A protein surface that sets exposed nonpolar groups beside charges of both signs poses a double problem: a binder must cover the former without stranding the latter away from water or a partner. The large ribosomal subunit protein eL33 from the TACK group of archaea offers such a site, built mostly from strands and loops.

The target sequence is: MSSVGHVAYVVSYRRGSNSQNERYVLLEIEGVRSDSEAARFVGRKVLWKSPNGKLSVRGVIVRVHGCRGRVVARFRKPLPGQAVGTQVTIL

The starting binder, a nanobody, is: QLQLVESGGGLVQAGGSMRLSCAASRNADILFYGWHRQAPGKQRELVAKIADDNTYYADSVKGRFTISRDNTKNTVYLQMNSLKVEDTAVYYCAAKERGIPGEYWGQGTQVTVSS

Predicted starting complex, target first:
């Protein structure tokens, strides 16, 4: 884990008590299939880069979501709509 | 190997409607589907994406196109309304399968909008 960067995918924007807060993003961590595995990533920093490379947004994984290896990340800025289905690097 | 097969393309008059379908060759755990298009002499561009129930649309098609999926049929759809000549392109389906690097791509279906 410490020797390899991990990839996640933006699945959706988080909905909850702060409905439509675009800073919270649901991520699917590649290769992670359970909530216990996903818990190891809470606190990890994340980086999203736009497909054209012109925009970078940093964030942090704040909690586990569900039981299939998904997490919620909070980004410093709202991600644009094009971020759905794009990669996020877990630092 | 997962194969994606697009269908539903053809010739349509401006202002008309058309529905594209993209069927996956097996029951696969797909994280997201996308529709892309490429007009002659242009680079391929993203048109729409769907992940779970979250969608994204390019500004040029927002309000006119709707992406949807039917997991029981392993199929993603693109409903295209109020078509414009500028929508003329080859439309490609793309899918990301959980746990498999890269994306799968269909071979494309031609959409031609006449004035």
């Amino acid at each position: 884990m410490s020797s390899v960067g991990h990839v996640a995918y933006v699945v959706s924007y988080r909905r909850g008590s702060n409905s439509q807060n675009e800073r919270y993003v649901l991520l699917e961590i590649e290769g992670v299939r359970s909530d216990s595995e996903a818990a190891r990533f809470v606190g990890r920093k994340v980086l999203w880069k736009s497909p054209n490379g012109k925009l970078s947004v940093r964030g942090v994984i704040v909690r586990v979501h569900g039981c299939r290896g998904r997490v919620v990340a909070r980004f410093r800025k709202p991600l644009p709509g094009q971020a759905v289905g794009t990669q996020v690097t877990i630092l | 190997q997962l194969q994606l097969v697009e269908s539903g393309g053809g010739l349509v008059q401006a202002g008309g409607s058309m529905r594209l379908s993209c069927a996956a060759s097996r029951n696969a755990d797909i994280l997201f589907y996308g529709w892309h298009r490429q007009a002659p002499g242009k680079q391929r561009e993203l048109v729409a994406k769907i992940a779970d129930d979250n969608t994204y649309y390019a500004d040029s098609v927002k309000g006119r196109f709707t992406i949807s999926r039917d997991n029981t049929k392993n199929t993603v759809y693109l409903q295209m309304n109020s078509l414009k000549v500028e929508d003329t392109a080859v439309y490609y389906c793309a899918a990301k399968e959980r746990g498999i690097p890269g994306e799968y791509w269909g071979q494309g279906t031609q959409v031609t909008v006449s004035s």

All structures and binding effects described here come from computation rather than experiment. Residues are numbered sequentially along each chain, not by an antibody scheme. Each mutant is compared with the parent sequence, meaning the best design up to that point.

The first mutant combines N54Y and Y56E in the binder's CDR2 loop, where Asn54 rests on target Ser12 and Tyr56 lies against the target's helical Gly81 and Gln82. If you make both replacements, predicted binding falls sharply. The model cannot place this mutant reliably, and the pair alone does not reveal whether the added bulk or the new charge is responsible.

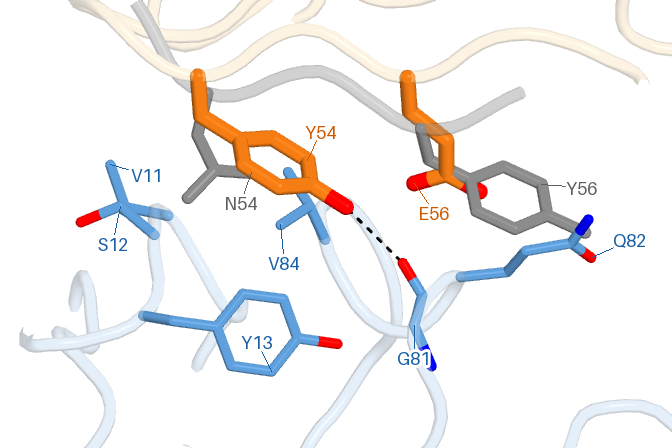
N54Y and Y56E near target Ser12, Gly81 and Gln82, with old side chains gray, new ones orange and target residues blue. Throughout, dashed lines are the polar contacts of just the one model drawn; some don't hold up in repeat predictions, and the text doesn't count them.

In CDR1, L31H replaces a leucine that leans on target Glu28. The variant looks like a far worse binder than the parent sequence in the prediction. No dependable complex emerges, but histidine is more polar than leucine, so the position may need a more hydrophobic group.

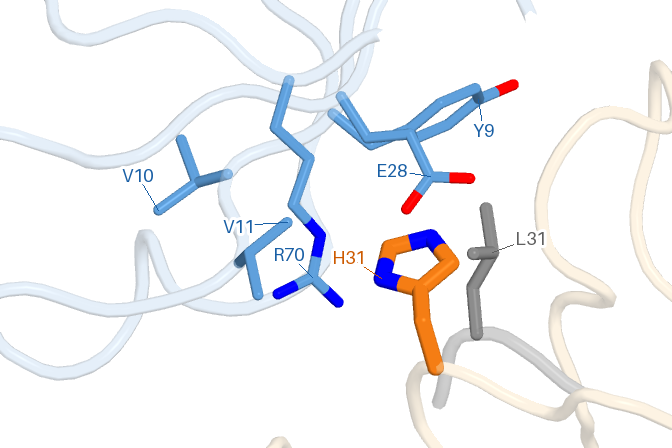
L31H beside target Tyr9, Val11 and Glu28.

The next mutant carries N54Y alone, changing the asparagine that meets target Ser12. It behaves in the model as a compromised binder. Its contacts are uncertain, though the ring may be too bulky here. The loss is smaller than with Y56E included, suggesting that the glutamate adds its own penalty.

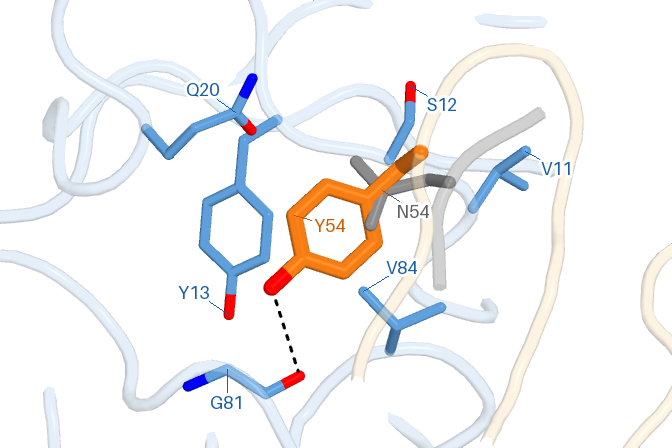
N54Y near target Val11, Ser12 and Tyr13.

Binder Asp52, in CDR2, touches target Val11 and forms a salt bridge with target Arg70. If you make D52Y, expected binding stays about where it is, and the parent sequence is retained. Tyrosine keeps the Val11 contact, lies against Arg70 and hydrogen-bonds to it, which plausibly repays the lost ion pair.

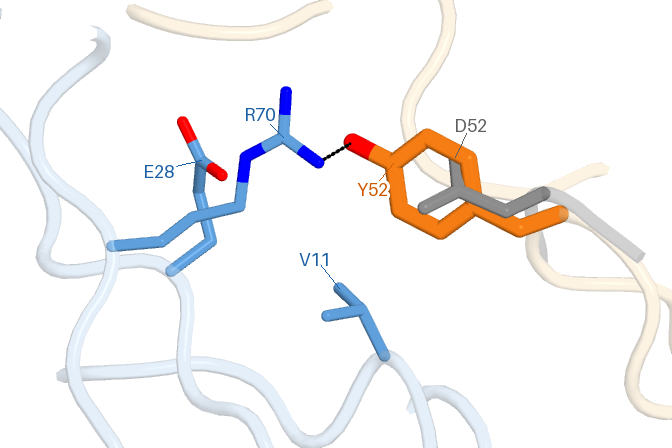
D52Y with target Val11, Glu28 and Arg70.

R98E reverses a charge in CDR3. Binder Arg98 contacts target Glu28 and Arg68, pairing with the former while sitting close to the latter's like charge. This variant is predicted to be a much poorer binder than the parent sequence. Its placement is unresolved, but turning attraction to Glu28 into repulsion probably outweighs any relief near Arg68.

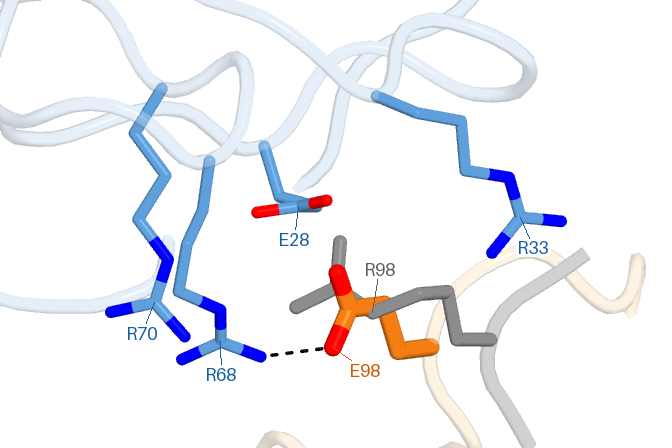
R98E among target Glu28, Arg33, Arg68 and Arg70.

L31D and A51T together alter the binder's leucine on target Glu28 and its CDR2 alanine on target Val11. The mutant behaves computationally as a severely compromised binder, with no trustworthy bound structure. An aspartate near Glu28 could be repelled, although the threonine's contribution cannot be separated.

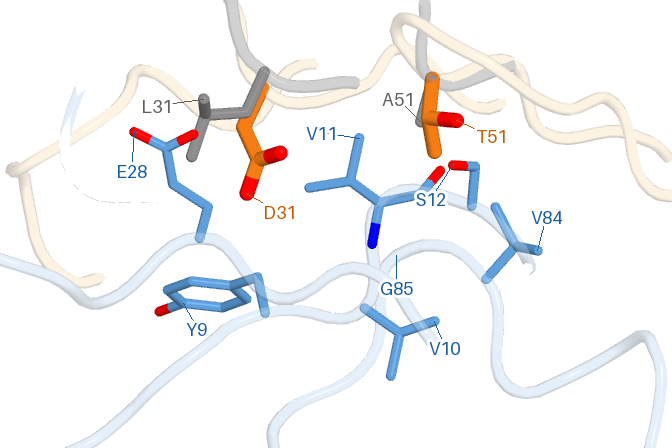
L31D and A51T laid onto the earlier design's pose, near target Tyr9, Val11 and Glu28.

Binder Lys96, in CDR3, lies against target Tyr9. If you make K96L, modelled binding drops steeply, and the new contacts cannot be assigned. Lysine offers a flexible hydrocarbon stem with a charged tip; the shorter, branched leucine may lack both the reach and the polarity needed here.

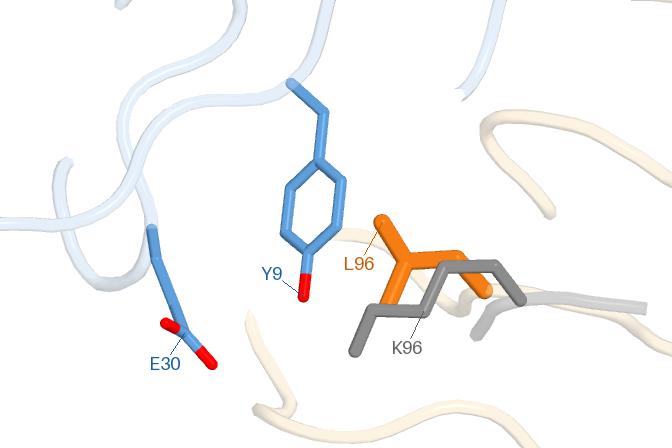
K96L beside target Tyr9 and Glu30.

Y56N exchanges the binder's ring over target Gly81 and Gln82 for a small amide. By prediction, the variant looks like a worse binder than the parent sequence. It settles into no convincing orientation, but the result suggests that this patch prefers a nonpolar cover.

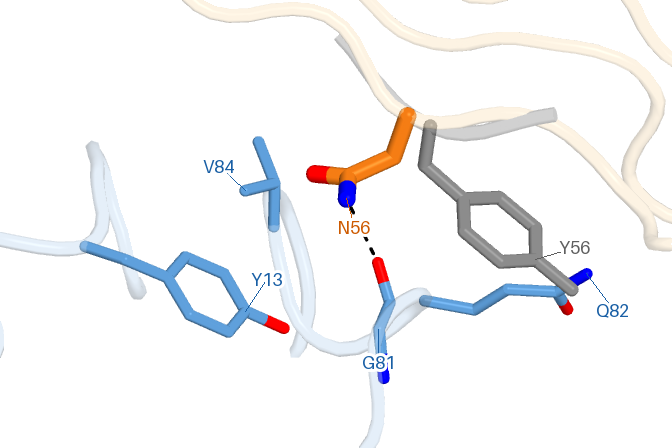
Y56N near target Gly81, Gln82 and Val84.

A51V enlarges the binder alanine that touches target Val11. The mutant behaves in the model as an improved binder and becomes the parent sequence. Val51 reaches target Val84 as well as Val11, probably burying more hydrophobic surface. Elsewhere, binder Asp29 loses its salt bridge to target Arg68, while binder Arg98 escapes the nearby positive charge of that same residue.

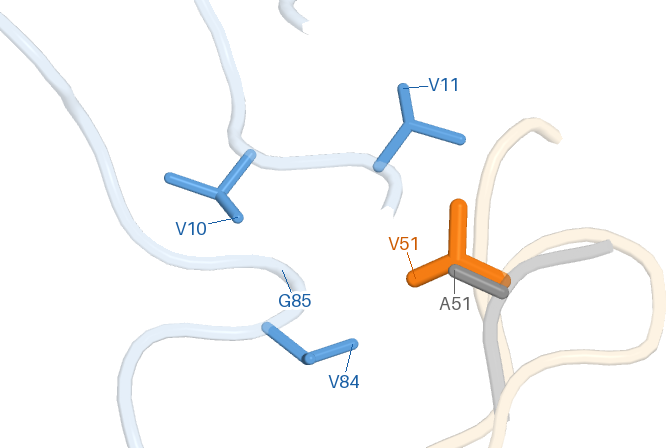
A51V with target Val11, Val84 and Gly85.

In this new background, binder Asp52 still pairs with target Arg70. If you make D52Q, computed binding goes down. Gln52 hydrogen-bonds to Arg70, but a neutral amide apparently cannot match the salt bridge, and it lacks the packing that tyrosine supplies at this position.

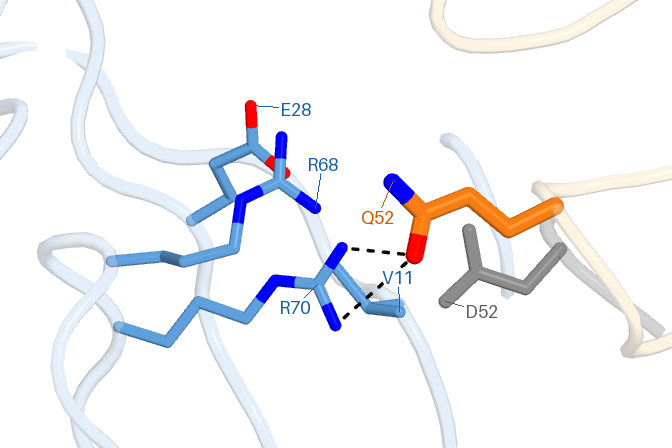
D52Q near target Val11, Glu28 and Arg70.

F32T and P101Y change two binder loops: Phe32 in CDR1 rests on target Tyr9 and Gly85, while Pro101 in CDR3 only grazes target Glu30. The variant looks like a far weaker binder than the parent sequence in the calculation, which yields no reliable arrangement of the chains. Lost aromatic packing or a loosened CDR3 could each account for this.

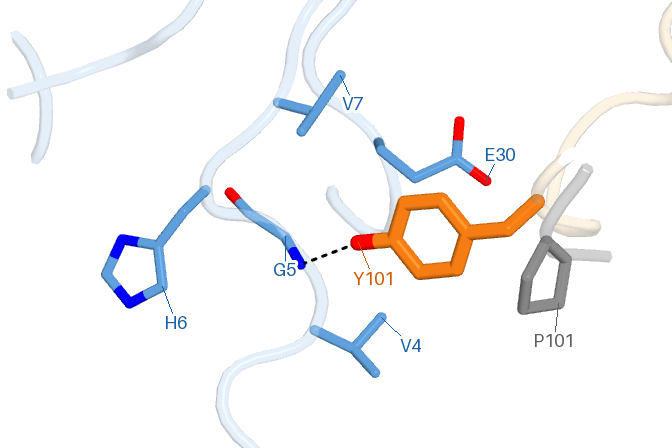
P101Y near target His6, Val7 and Glu30.

K96R replaces a binder lysine that now both contacts target Tyr9 and forms a salt bridge with target Glu30. The mutant is predicted to behave as a compromised binder. Arg96 lies on Tyr9 and hydrogen-bonds to it, but the bridge disappears. The shape of the side chain seems to matter even when its charge is conserved.

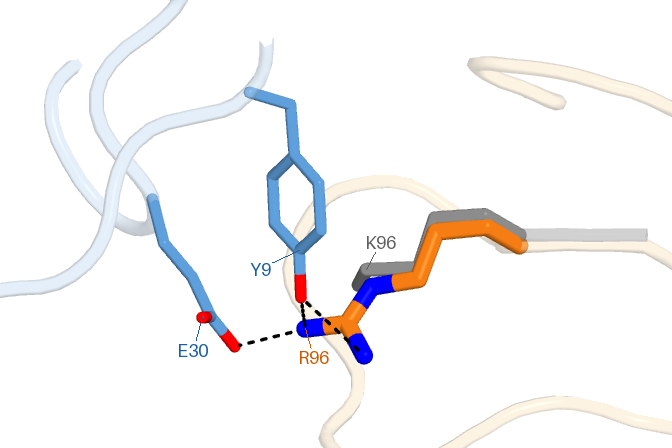
K96R beside target Tyr9 and Glu30.

D52S and Y56F alter the binder aspartate paired with target Arg70 and the tyrosine covering target Gly81 and Gln82. If you make both, predicted binding declines. Phe56 keeps the tyrosine's contacts, whereas Ser52 scarcely reaches target Val11 and Arg70. The missing salt bridge is the likelier cause, though neither replacement is tested alone.

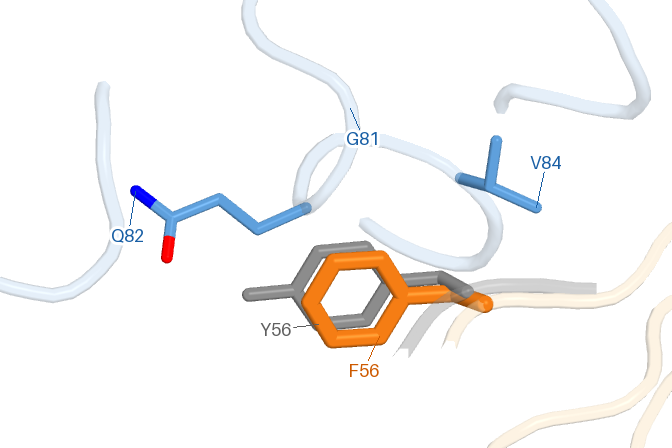
Y56F with target Gly81, Gln82 and Val84.

I100V shortens a CDR3 isoleucine that just brushes target Glu30. In the model, the variant looks like neither a better nor a worse binder than the parent sequence, and it is not carried forward. Valine makes the same marginal contact, so this side chain probably contributes little.

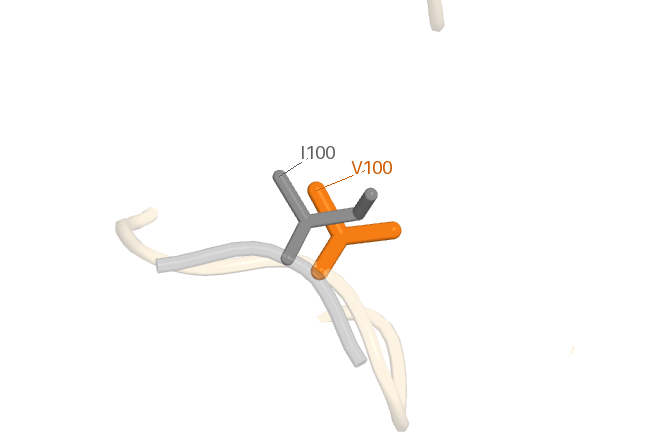
I100V, with no target residue close enough to be drawn.

The next mutant joins L31W with Y56F. In the parent sequence, Leu31 touches target Tyr9 and Glu28, and Tyr56 touches target Gly81 and Gln82. The mutant behaves computationally as an improved binder, and both replacements are kept. Trp31 spans target Tyr9, Val11 and Glu28, while Phe56 shifts to target Val84.

The neighbors also adjust. Binder Asp29 regains its bridge to target Arg68, and binder Val51 reaches target Gly85. Binder Lys49 leaves Gly85 to hydrogen-bond with the backbone of target Val84, and binder Phe32 loses contact with Tyr9. Broader nonpolar coverage may explain the gain, but the credit belongs to the pair.

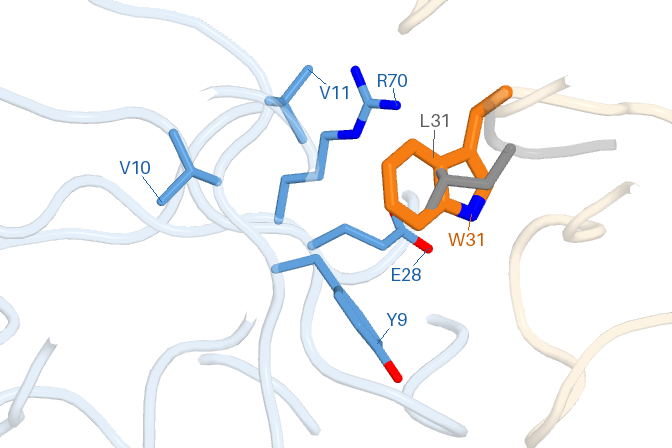
L31W beside target Tyr9, Val11 and Glu28.

F56L substitutes an aliphatic side chain for the binder ring resting on target Val84. If you make this replacement, predicted binding goes up, and it is retained. Leu56 touches both Gln82 and Val84 of the target, and binder Arg98 gains packing against target Glu28 and Arg68. A branched hydrocarbon may fit this patch more closely than a flat ring.

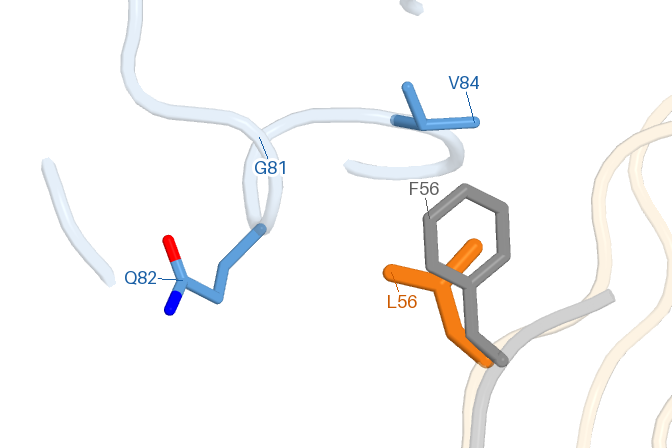
F56L with target Gly81, Gln82 and Val84.

The best design overall therefore carries L31W, A51V and Y56L relative to the start. It is predicted to bind far better than the starting nanobody, although confidence in its modelled interface is only moderate.

Its sequence is: QLQLVESGGGLVQAGGSMRLSCAASRNADIWFYGWHRQAPGKQRELVAKIVDDNTLYADSVKGRFTISRDNTKNTVYLQMNSLKVEDTAVYYCAAKERGIPGEYWGQGTQVTVSS

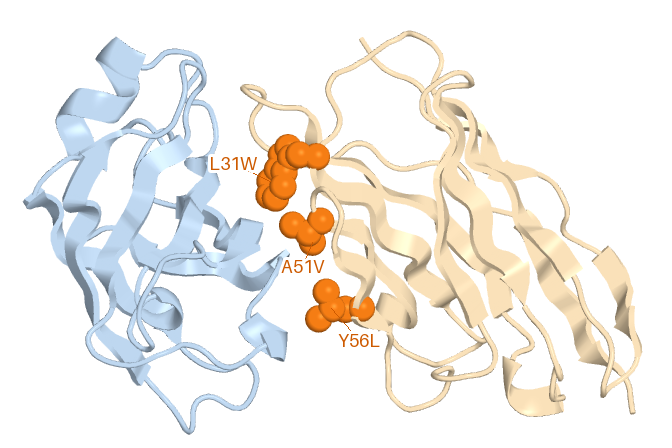
The whole final complex, with the target pale blue, the binder pale orange and side chains that differ from the start as orange spheres.

For this target, the predictions favor a hydrophobic center over its Tyr9, Val11 and Val84. The binder supplies this with valine at position 51, leucine at 56 and tryptophan at 31, although the tryptophan's benefit is never isolated. Binder Phe32 and Lys49 adjoin the center, meeting target Gly85 and the backbone of target Val84, respectively.

Around it, the predictions favor matched charges: binder Arg98 with target Glu28, and binder Asp52 with target Arg70, where tyrosine is an even trade in the starting background. Binder Asp29 also pairs with target Arg68, though one improvement occurs despite losing that bridge. Position 96 does best with lysine against target Tyr9; its bridge to target Glu30 is absent from the final model, so the contacts only partly explain this preference.

The predictions disfavor histidine at binder position 31, small polar or acidic groups at 56, tyrosine at 54, glutamine at 52, leucine or arginine at 96, and charge reversal at 98. They also count against the paired replacements that introduce Asp31, Ser52 or Thr32. The modelled gains come from refining nonpolar fit while leaving the binder's charged side chains in place.